# A nanobody against a helix-and-loop surface of a Photorhabdus protein

The surface covered by the binder was made up of two loops and the helices flanking them. It belonged to a protein from Photorhabdus luminescens subsp. laumondii TTO1, catalogued as complete genome segment 17/17, and the sequence used may represent a single domain. The binder was a nanobody of 118 residues. All structures and outcomes described here were predicted computationally, and none was verified by experiment.

Target sequence: MINEQDIYERIKQVLANAPRNQYTAELHLQMIKYADELKNITAKDFCEGVGLTQSFGTEFSKMRNLTQRLKTAGLNTDLL

Starting nanobody: QVQLVESGGGLVRPGGSLRLSCAASGSSIIILEYGWYRQAPGKQRELVARIFNEDPPDYADSVKGRFTISRDNAKNAVYLQMNSLKPEDTAVYYCNADATLDGEDEYWGQGTQVTVSS

This is the structural model for those sequences.
């Protein structure tokens, strides 16, 4: 089972390689990809773990709330 | 919550070089984009150079080939190497750090004077 710290490090690496015009989109996709693994994590803890400013905390909450409806519609989060 | 501290300004003769440094402190958040701006007396502040992640830097046309921006993420620092300085480069130089890319969490230094004069 992957822990939160391993998830945060994976997200950091993906974001470090994102082009400037793709950064926010990639961040949102990573939030969706790990939403189930991070279901008990506060937005504050997520931002601190990844190293993001707290301004992105609202985005984390939004993406996590969307994920179950997206999976019901057919999204495979393993492919993100 | 992020503080930027600039250093390296001063007086230099035309054709000389200076290296500006800027360190970010007060938080462990990742800075996405650093920039250097300058403002000469009576003029509006203008972009000199900026650097996002591992992307190639952007430069103002007036400094291309003479100035180089670089960053050291381990030190949370950004630098501006200024070569072949001209009197037209005389200005207060400001460090900028943007944690959101849209200016929502953007930080500025106090400025450091660069004077290029005979």
């Amino acid at each position: 089972m992957i822990n939160e710290q391993d998830i945060y490090e994976r997200i950091k690496q993906v974001l470090a390689n994102a082009p400037r015009n793709q950064y926010t989109a990639e961040l949102h996709l990573q939030m969706i990809k790990y939403a189930d693994e991070l279901k008990n994590i506060t937005a504050k803890d997520f931002c601190e773990g990844v190293g993001l400013t707290q301004s992105f905390g609202t985005e984390f909450s939004k993406m996590r709330n969307l994920t179950q409806r997206l999976k019901t519609a057919g999204l495979n989060t393993d492919l993100l | 919550q992020v503080q930027l501290v600039e250093s390296g300004g001063g007086l230099v003769r035309p054709g000389g070089s200076l290296r500006l440094s800027c360190a970010a402190s007060g938080s462990s958040i990742i800075i996405l984009e650093y920039g250097w701006y300058r403002q000469a007396p009576g003029k509006q502040r203008e972009l000199v150079a900026r650097i996002f992640n591992e992307d190639p830097p952007d430069y103002a046309d007036s400094v291309k080939g003479r100035f180089t921006i670089s960053r050291d993420n381990a030190k949370n620092a950004v630098y501006l190497q200024m070569n072949s300085l001209k009197p037209e480069d005389t200005a207060v130089y400001y460090c900028n750090a943007d944690a959101t890319l849209d200016g929502e969490d953007e930080y500025w230094g106090q400025g450091t004077q660069v004077t290029v004069s005979s």

Residues are numbered sequentially along each chain, without an antibody numbering scheme. Of the nanobody's binding loops, CDR2 began beside the target stretch from L15 to Y23, while CDR1 and CDR3 each reached both that stretch and the one from G51 to F56. Each trial introduced mutations into the parent, the best nanobody up to that point.

## The surface around target R20 and Y23

With L32→D/E33→Q in place in CDR1, the binder was predicted to underperform the parent by a wide margin. L32 had rested against target Y23, and E33 had formed a salt bridge with target R20. The variant could not be placed reliably on the target. Charging a hydrophobic contact and neutralising an ion pair were both plausible causes, and the trial did not separate them.

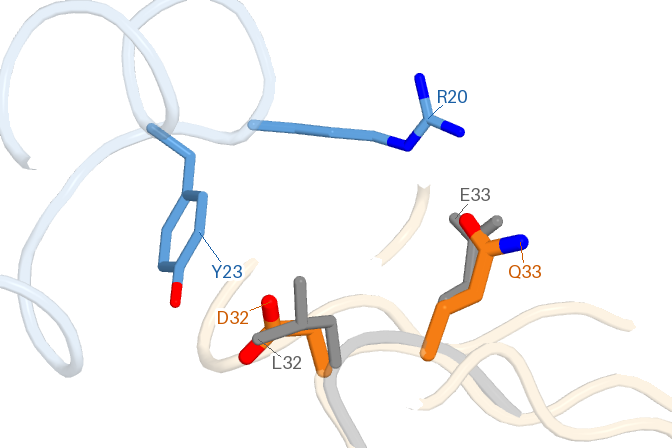
L32→D/E33→Q overlaid on the parent's pose near target R20 and Y23, with old side chains in gray, new ones in orange and target residues in blue. Dashes in these pictures mark polar contacts in a single prediction; only those that persist from model to model count as bonds in the text.

The CDR2 variant F52→K/N53→F was modelled as a far worse binder than the parent. The F52 ring had lain against target P19, R20 and Y23, and N53 had hydrogen-bonded to the backbone of target L15. No dependable binding mode emerged, perhaps because lysine brought a positive charge near R20 while phenylalanine could not replace the hydrogen bond.

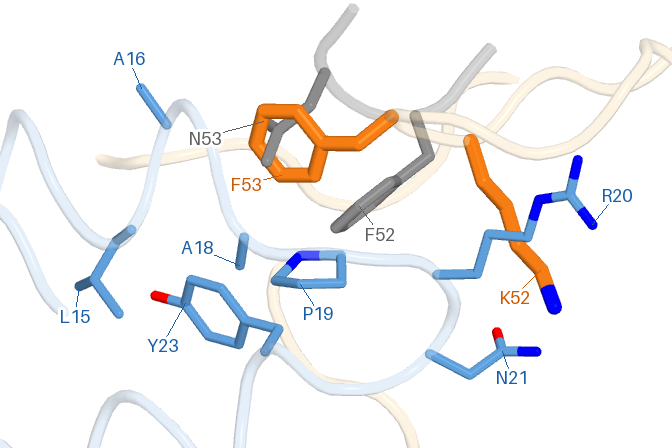
F52→K/N53→F beside target L15, P19, R20 and Y23.

In comparison to the parent, the binder carrying D55→E/T100→G showed a gain in predicted affinity, and it became the new parent. In CDR2, D55 had only grazed target R20, whereas E55 lay against target P19 and hydrogen-bonded to the R20 backbone. In CDR3, glycine gave up most of the contact between T100 and target F56.

Elsewhere, binder I30 reached target K12, and binder N53 gained contact with target A16 and a hydrogen bond to the A18 backbone. Binder R50 no longer sat close to the like charge of target R20, while binder I29 drew back from target L52 and T53. Glycine may have let the loops settle differently, although this trial alone could credit neither mutation.

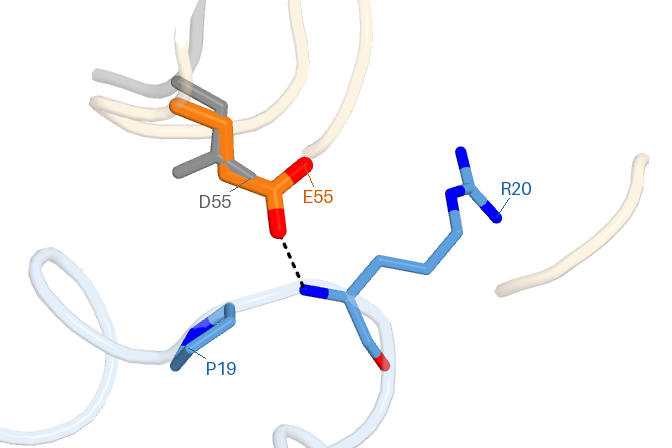
D55→E beside target P19 and R20.

## Packing and backbone contacts along the two target loops

Next to the parent, the I30→L/E104→H variant was predicted to bind far worse. In CDR1, leucine kept the packing and backbone hydrogen bond with target G51 but no longer reached target K12. In CDR3, histidine lost the hydrogen bond from E104 to target S55, and the salt bridge between binder D102 and target R20 also disappeared. Either the altered branching or the missing carboxylate could have been responsible.

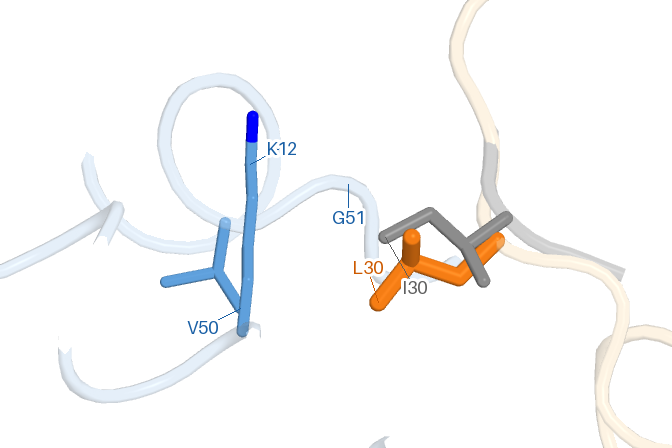
I30→L beside target K12, V50 and G51.

F52→Y/L101→I was flagged as probably much looser than the parent. Tyrosine gained a hydrogen bond to the backbone of target A18 but left target Y23, which isoleucine in CDR3 still touched. Binder N53 lost its bond to target L15, binder E55 left target P19, and the bond to target S55 passed from binder E104 to D105. Accommodating the hydroxyl may have displaced CDR2, though the isoleucine could also have contributed.

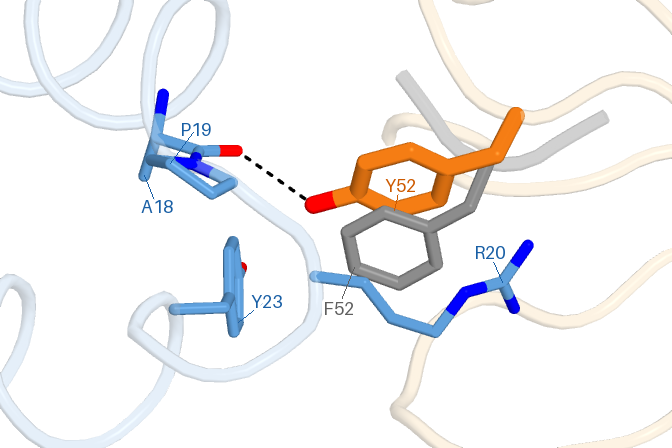
F52→Y among target A18, P19, R20 and Y23.

With E54→F in place in CDR2, the modelled binder appeared to underperform the parent. Both side chains merely brushed target A16 and N17, so the ring found little surface to cover. Binder I29 regained target T53 while binder D102 lost its salt bridge to target R20, but the contacts at the mutated position did not explain the decline.

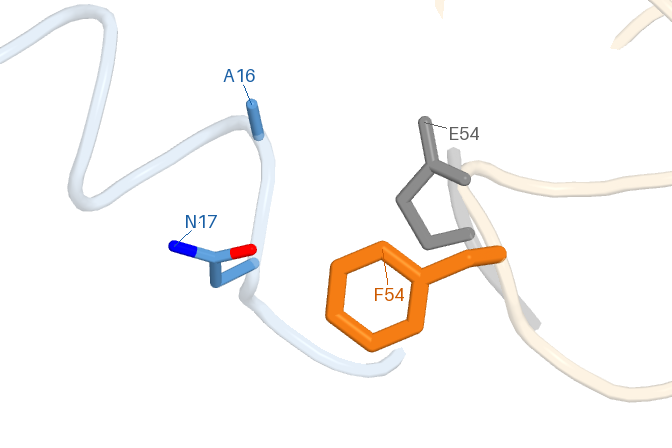
E54→F near target A16 and N17.

The CDR3 variant A99→V was computed to be a much worse binder than the parent. Alanine had scarcely met target T53 and F56, whereas valine pressed against T53. Further along the loop, binder D102, E104 and D105 lost their polar bonds to target R20, S55 and T53, respectively. The added bulk apparently pushed CDR3 out of position.

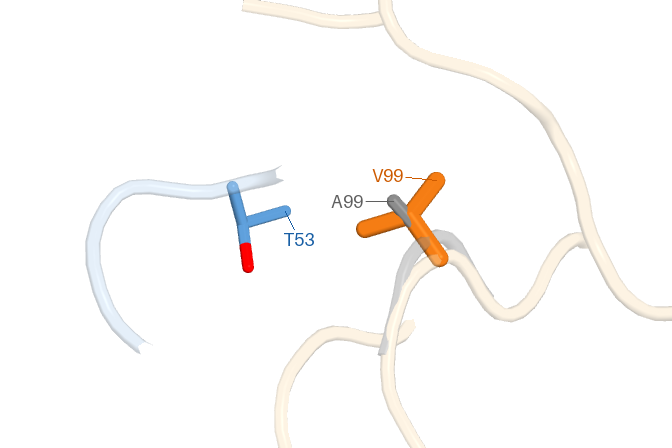
A99→V beside target T53.

Compared with the parent, the binder carrying E54→Y/A99→S showed a large loss of predicted affinity. Both original residues had made only glancing contact, E54 with target A16 and N17, and A99 with target T53 and F56. The variant's placement was uncertain, leaving the loss unexplained by contacts.

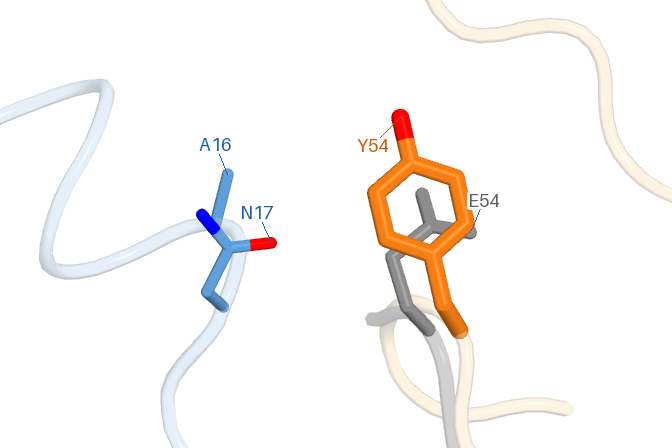
E54→Y near target A16 and N17.

Next to the parent, the N53→M/D105→N variant was expected to bind worse. Methionine still touched target A16 but lacked the amide that had bonded to the backbone of target L15 and A18. N105 stayed against target T53, with its hydrogen bond shifted to target S55. Binder I30, F52 and D102 also lost contact with target K12, P19 and R20, respectively, suggesting a disturbance across the interface.

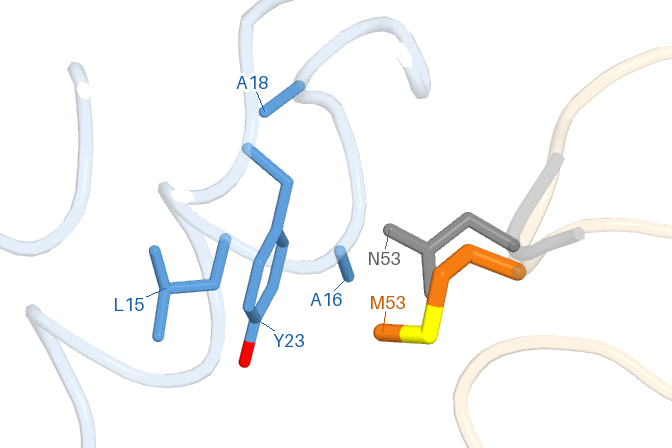
N53→M beside target L15, A16, A18 and Y23.

## CDR3 at target T53 to F56, and the CDR2 turn

A99→H was flagged as probably far looser than the parent. Histidine replaced a methyl group that had only skimmed target T53 and F56, and no reliable complex resulted. As with valine, the likely difficulty was a lack of room beside the target loop.

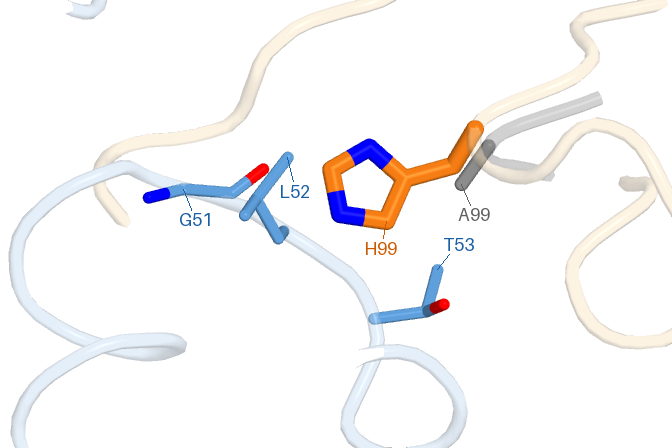
A99→H near target G51, L52 and T53.

With E55→Q/G100→L in place, the binder was predicted to fall far short of the parent. E55 had engaged target P19 and the R20 backbone, while G100 had hardly touched the target. The variant had no well-defined position. Leucine may have crowded or stiffened CDR3, but the loss of charge in CDR2 could have mattered too.

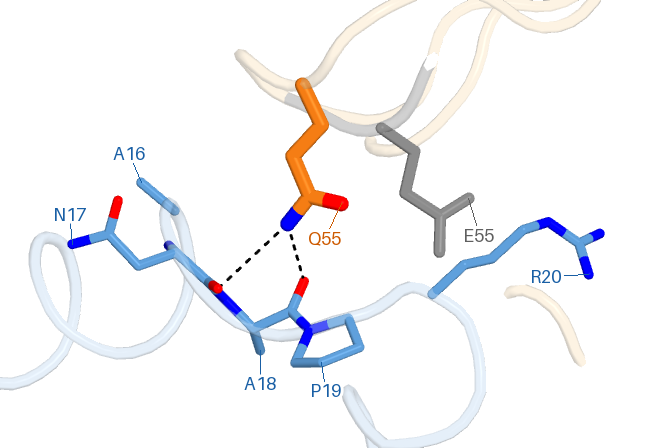
E55→Q beside target residues A16 to R20.

The E104→T/D105→K variant was modelled as a much poorer binder than the parent. These acidic CDR3 residues had hydrogen-bonded to target S55 and T53, respectively, and without them no convincing arrangement was found. Carboxylates readily accept hydrogen bonds from hydroxyl groups, a role that the shorter threonine and the positive lysine probably could not take over.

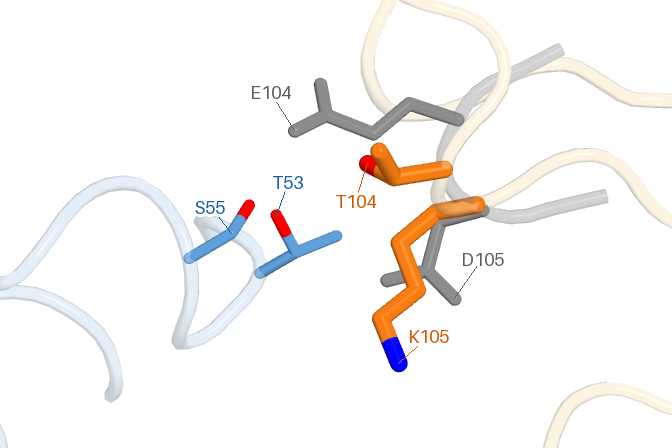
E104→T/D105→K near target T53 and S55.

Relative to the parent, the binder carrying E54→G/L101→N showed a steep loss of computed affinity. L101 had leaned on target Y23, whereas E54 had been peripheral. The variant's position could not be established. Polar asparagine presumably suited the aromatic surface less well, although glycine might also have loosened CDR2.

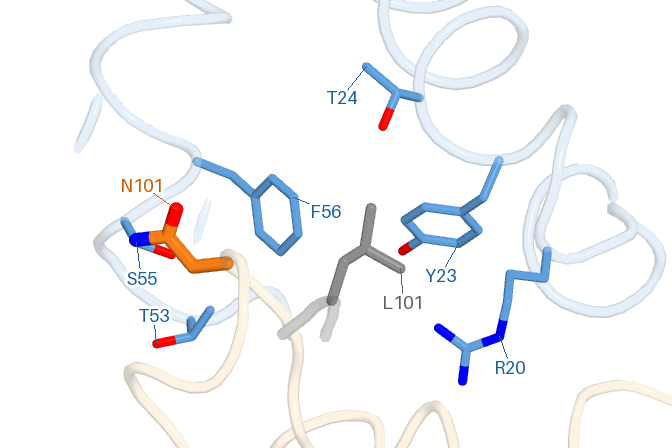
L101→N overlaid on the parent's pose near target R20, Y23 and F56.

## CDR1 and CDR2 along target K12 to N17

Next to the parent, the I30→S variant was predicted to bind much worse. Serine preserved the backbone hydrogen bond to target G51 but lost the packing against target K12 and G51. This single mutation suggested that the backbone bond needed the support of a substantial nonpolar side chain.

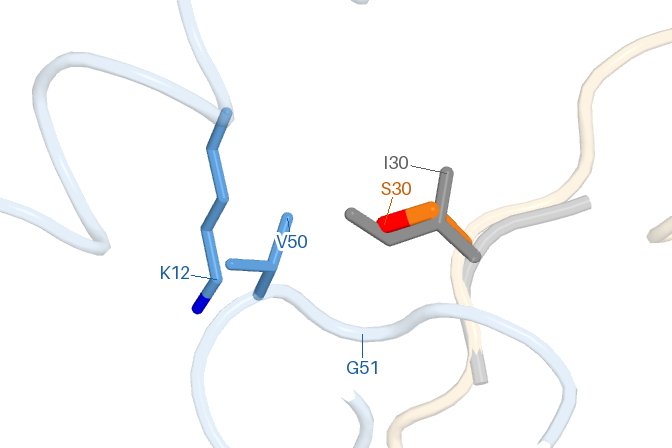
I30→S beside target K12, V50 and G51.

N53→T was flagged as likely to bind far more loosely than the parent. Asparagine had touched target A16 and bonded to the backbone of target L15 and A18, and the variant yielded no trustworthy complex. Threonine is polar but shorter and branched, so the reach and geometry of the amide seemed important, in keeping with the phenylalanine and methionine trials.

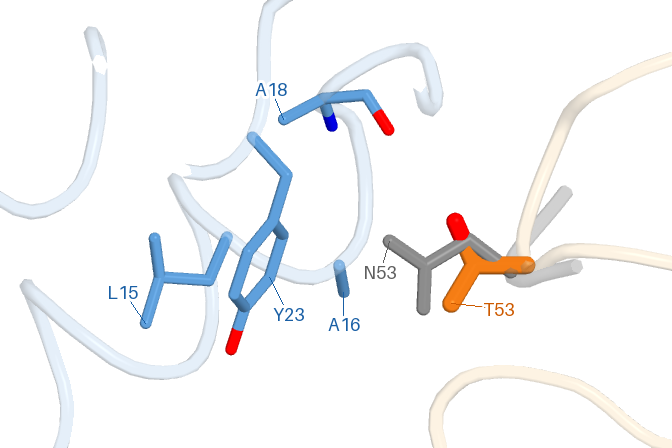
N53→T beside target L15, A16, A18 and Y23.

With I29→T/E54→K in place, the binder was predicted to outbind the parent, and both mutations were carried forward. In CDR1, threonine remained as marginal to target G51, L52 and T53 as isoleucine had been. Lysine, however, lay against target N17 and hydrogen-bonded to it, which neither glutamate nor phenylalanine had done. Its long chain and terminal donor offered the likelier explanation, although it was never tested alone.

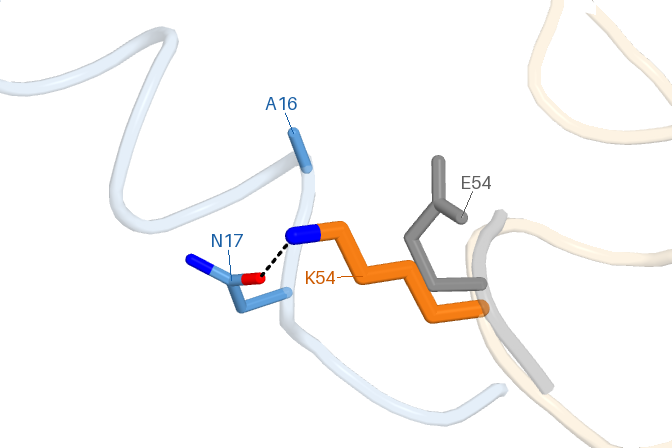
E54→K beside target A16 and N17.

## Acidic residues beside target R20

The CDR3 variant D102→G was computed to be a worse binder than the parent. Glycine made no lasting contact where aspartate had formed a salt bridge with target R20, and binder E104 also lost its bond to target S55. The aspartate probably both complemented the arginine and steadied the loop.

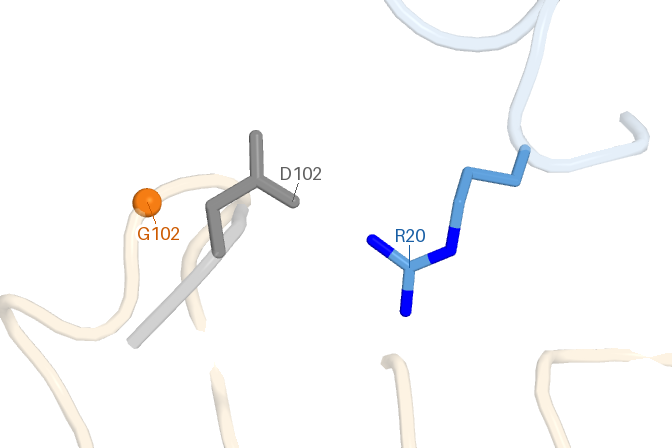
D102→G near target R20.

In comparison to the parent, the binder carrying E55→D showed a gain in predicted affinity, and this return to the starting residue was kept. Aspartate retained the contact with target P19 and the hydrogen bond to the R20 backbone, but no longer packed against R20. The shorter side chain may have fitted more easily, though the contacts did not clearly explain the gain. The result hinted that T100→G had driven the earlier improvement, with the caveat that the surrounding sequence had since changed.

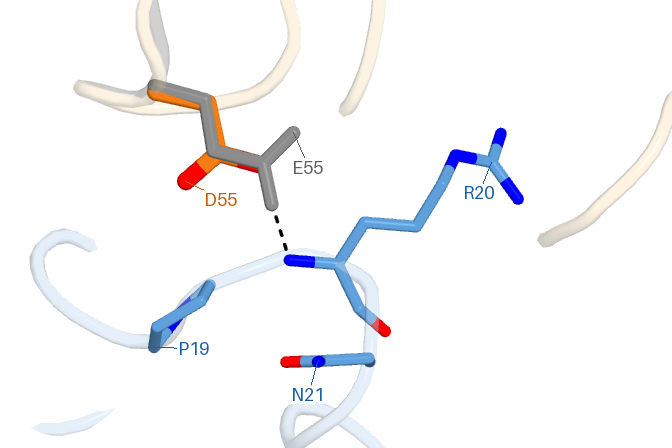
E55→D beside target P19, R20 and N21.

## The interface as a whole

The best design carried I29→T/E54→K/T100→G relative to the starting nanobody. It was predicted to bind far better than that starting point, with a confidently modelled interface.

Final nanobody: QVQLVESGGGLVRPGGSLRLSCAASGSSTIILEYGWYRQAPGKQRELVARIFNKDPPDYADSVKGRFTISRDNAKNAVYLQMNSLKPEDTAVYYCNADAGLDGEDEYWGQGTQVTVSS

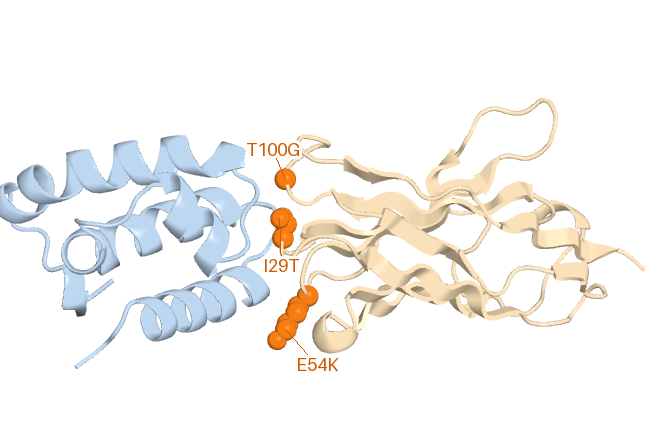
The final complex, with the target in pale blue, the binder in pale orange and the side chains that differ from the start as orange spheres.

The predictions favoured a binder that combined nonpolar packing with closely fitted polar contacts. Binder I30 covered target K12 and G51, while binder L32, F52 and L101 gathered around target Y23. In CDR2, the preferred residues were asparagine at 53 for the target backbone, lysine at 54 for target N17 and aspartate at 55 beside target P19. Acidic side chains at binder positions 33 and 102 met target R20, and those at 104 and 105 met the hydroxyls of target S55 and T53. Alanine at binder position 99 and glycine at 100 kept that part of CDR3 small.

Single mutations supported the preferences at binder positions 30, 53, 55, 99 and 102, while the others rested on paired mutations and modelled contacts. The predictions argued against bulk at 99 or 100, aromatic rings at 54, polar replacements for the nonpolar contacts, and removal of the amide at 53 or the acids facing target R20.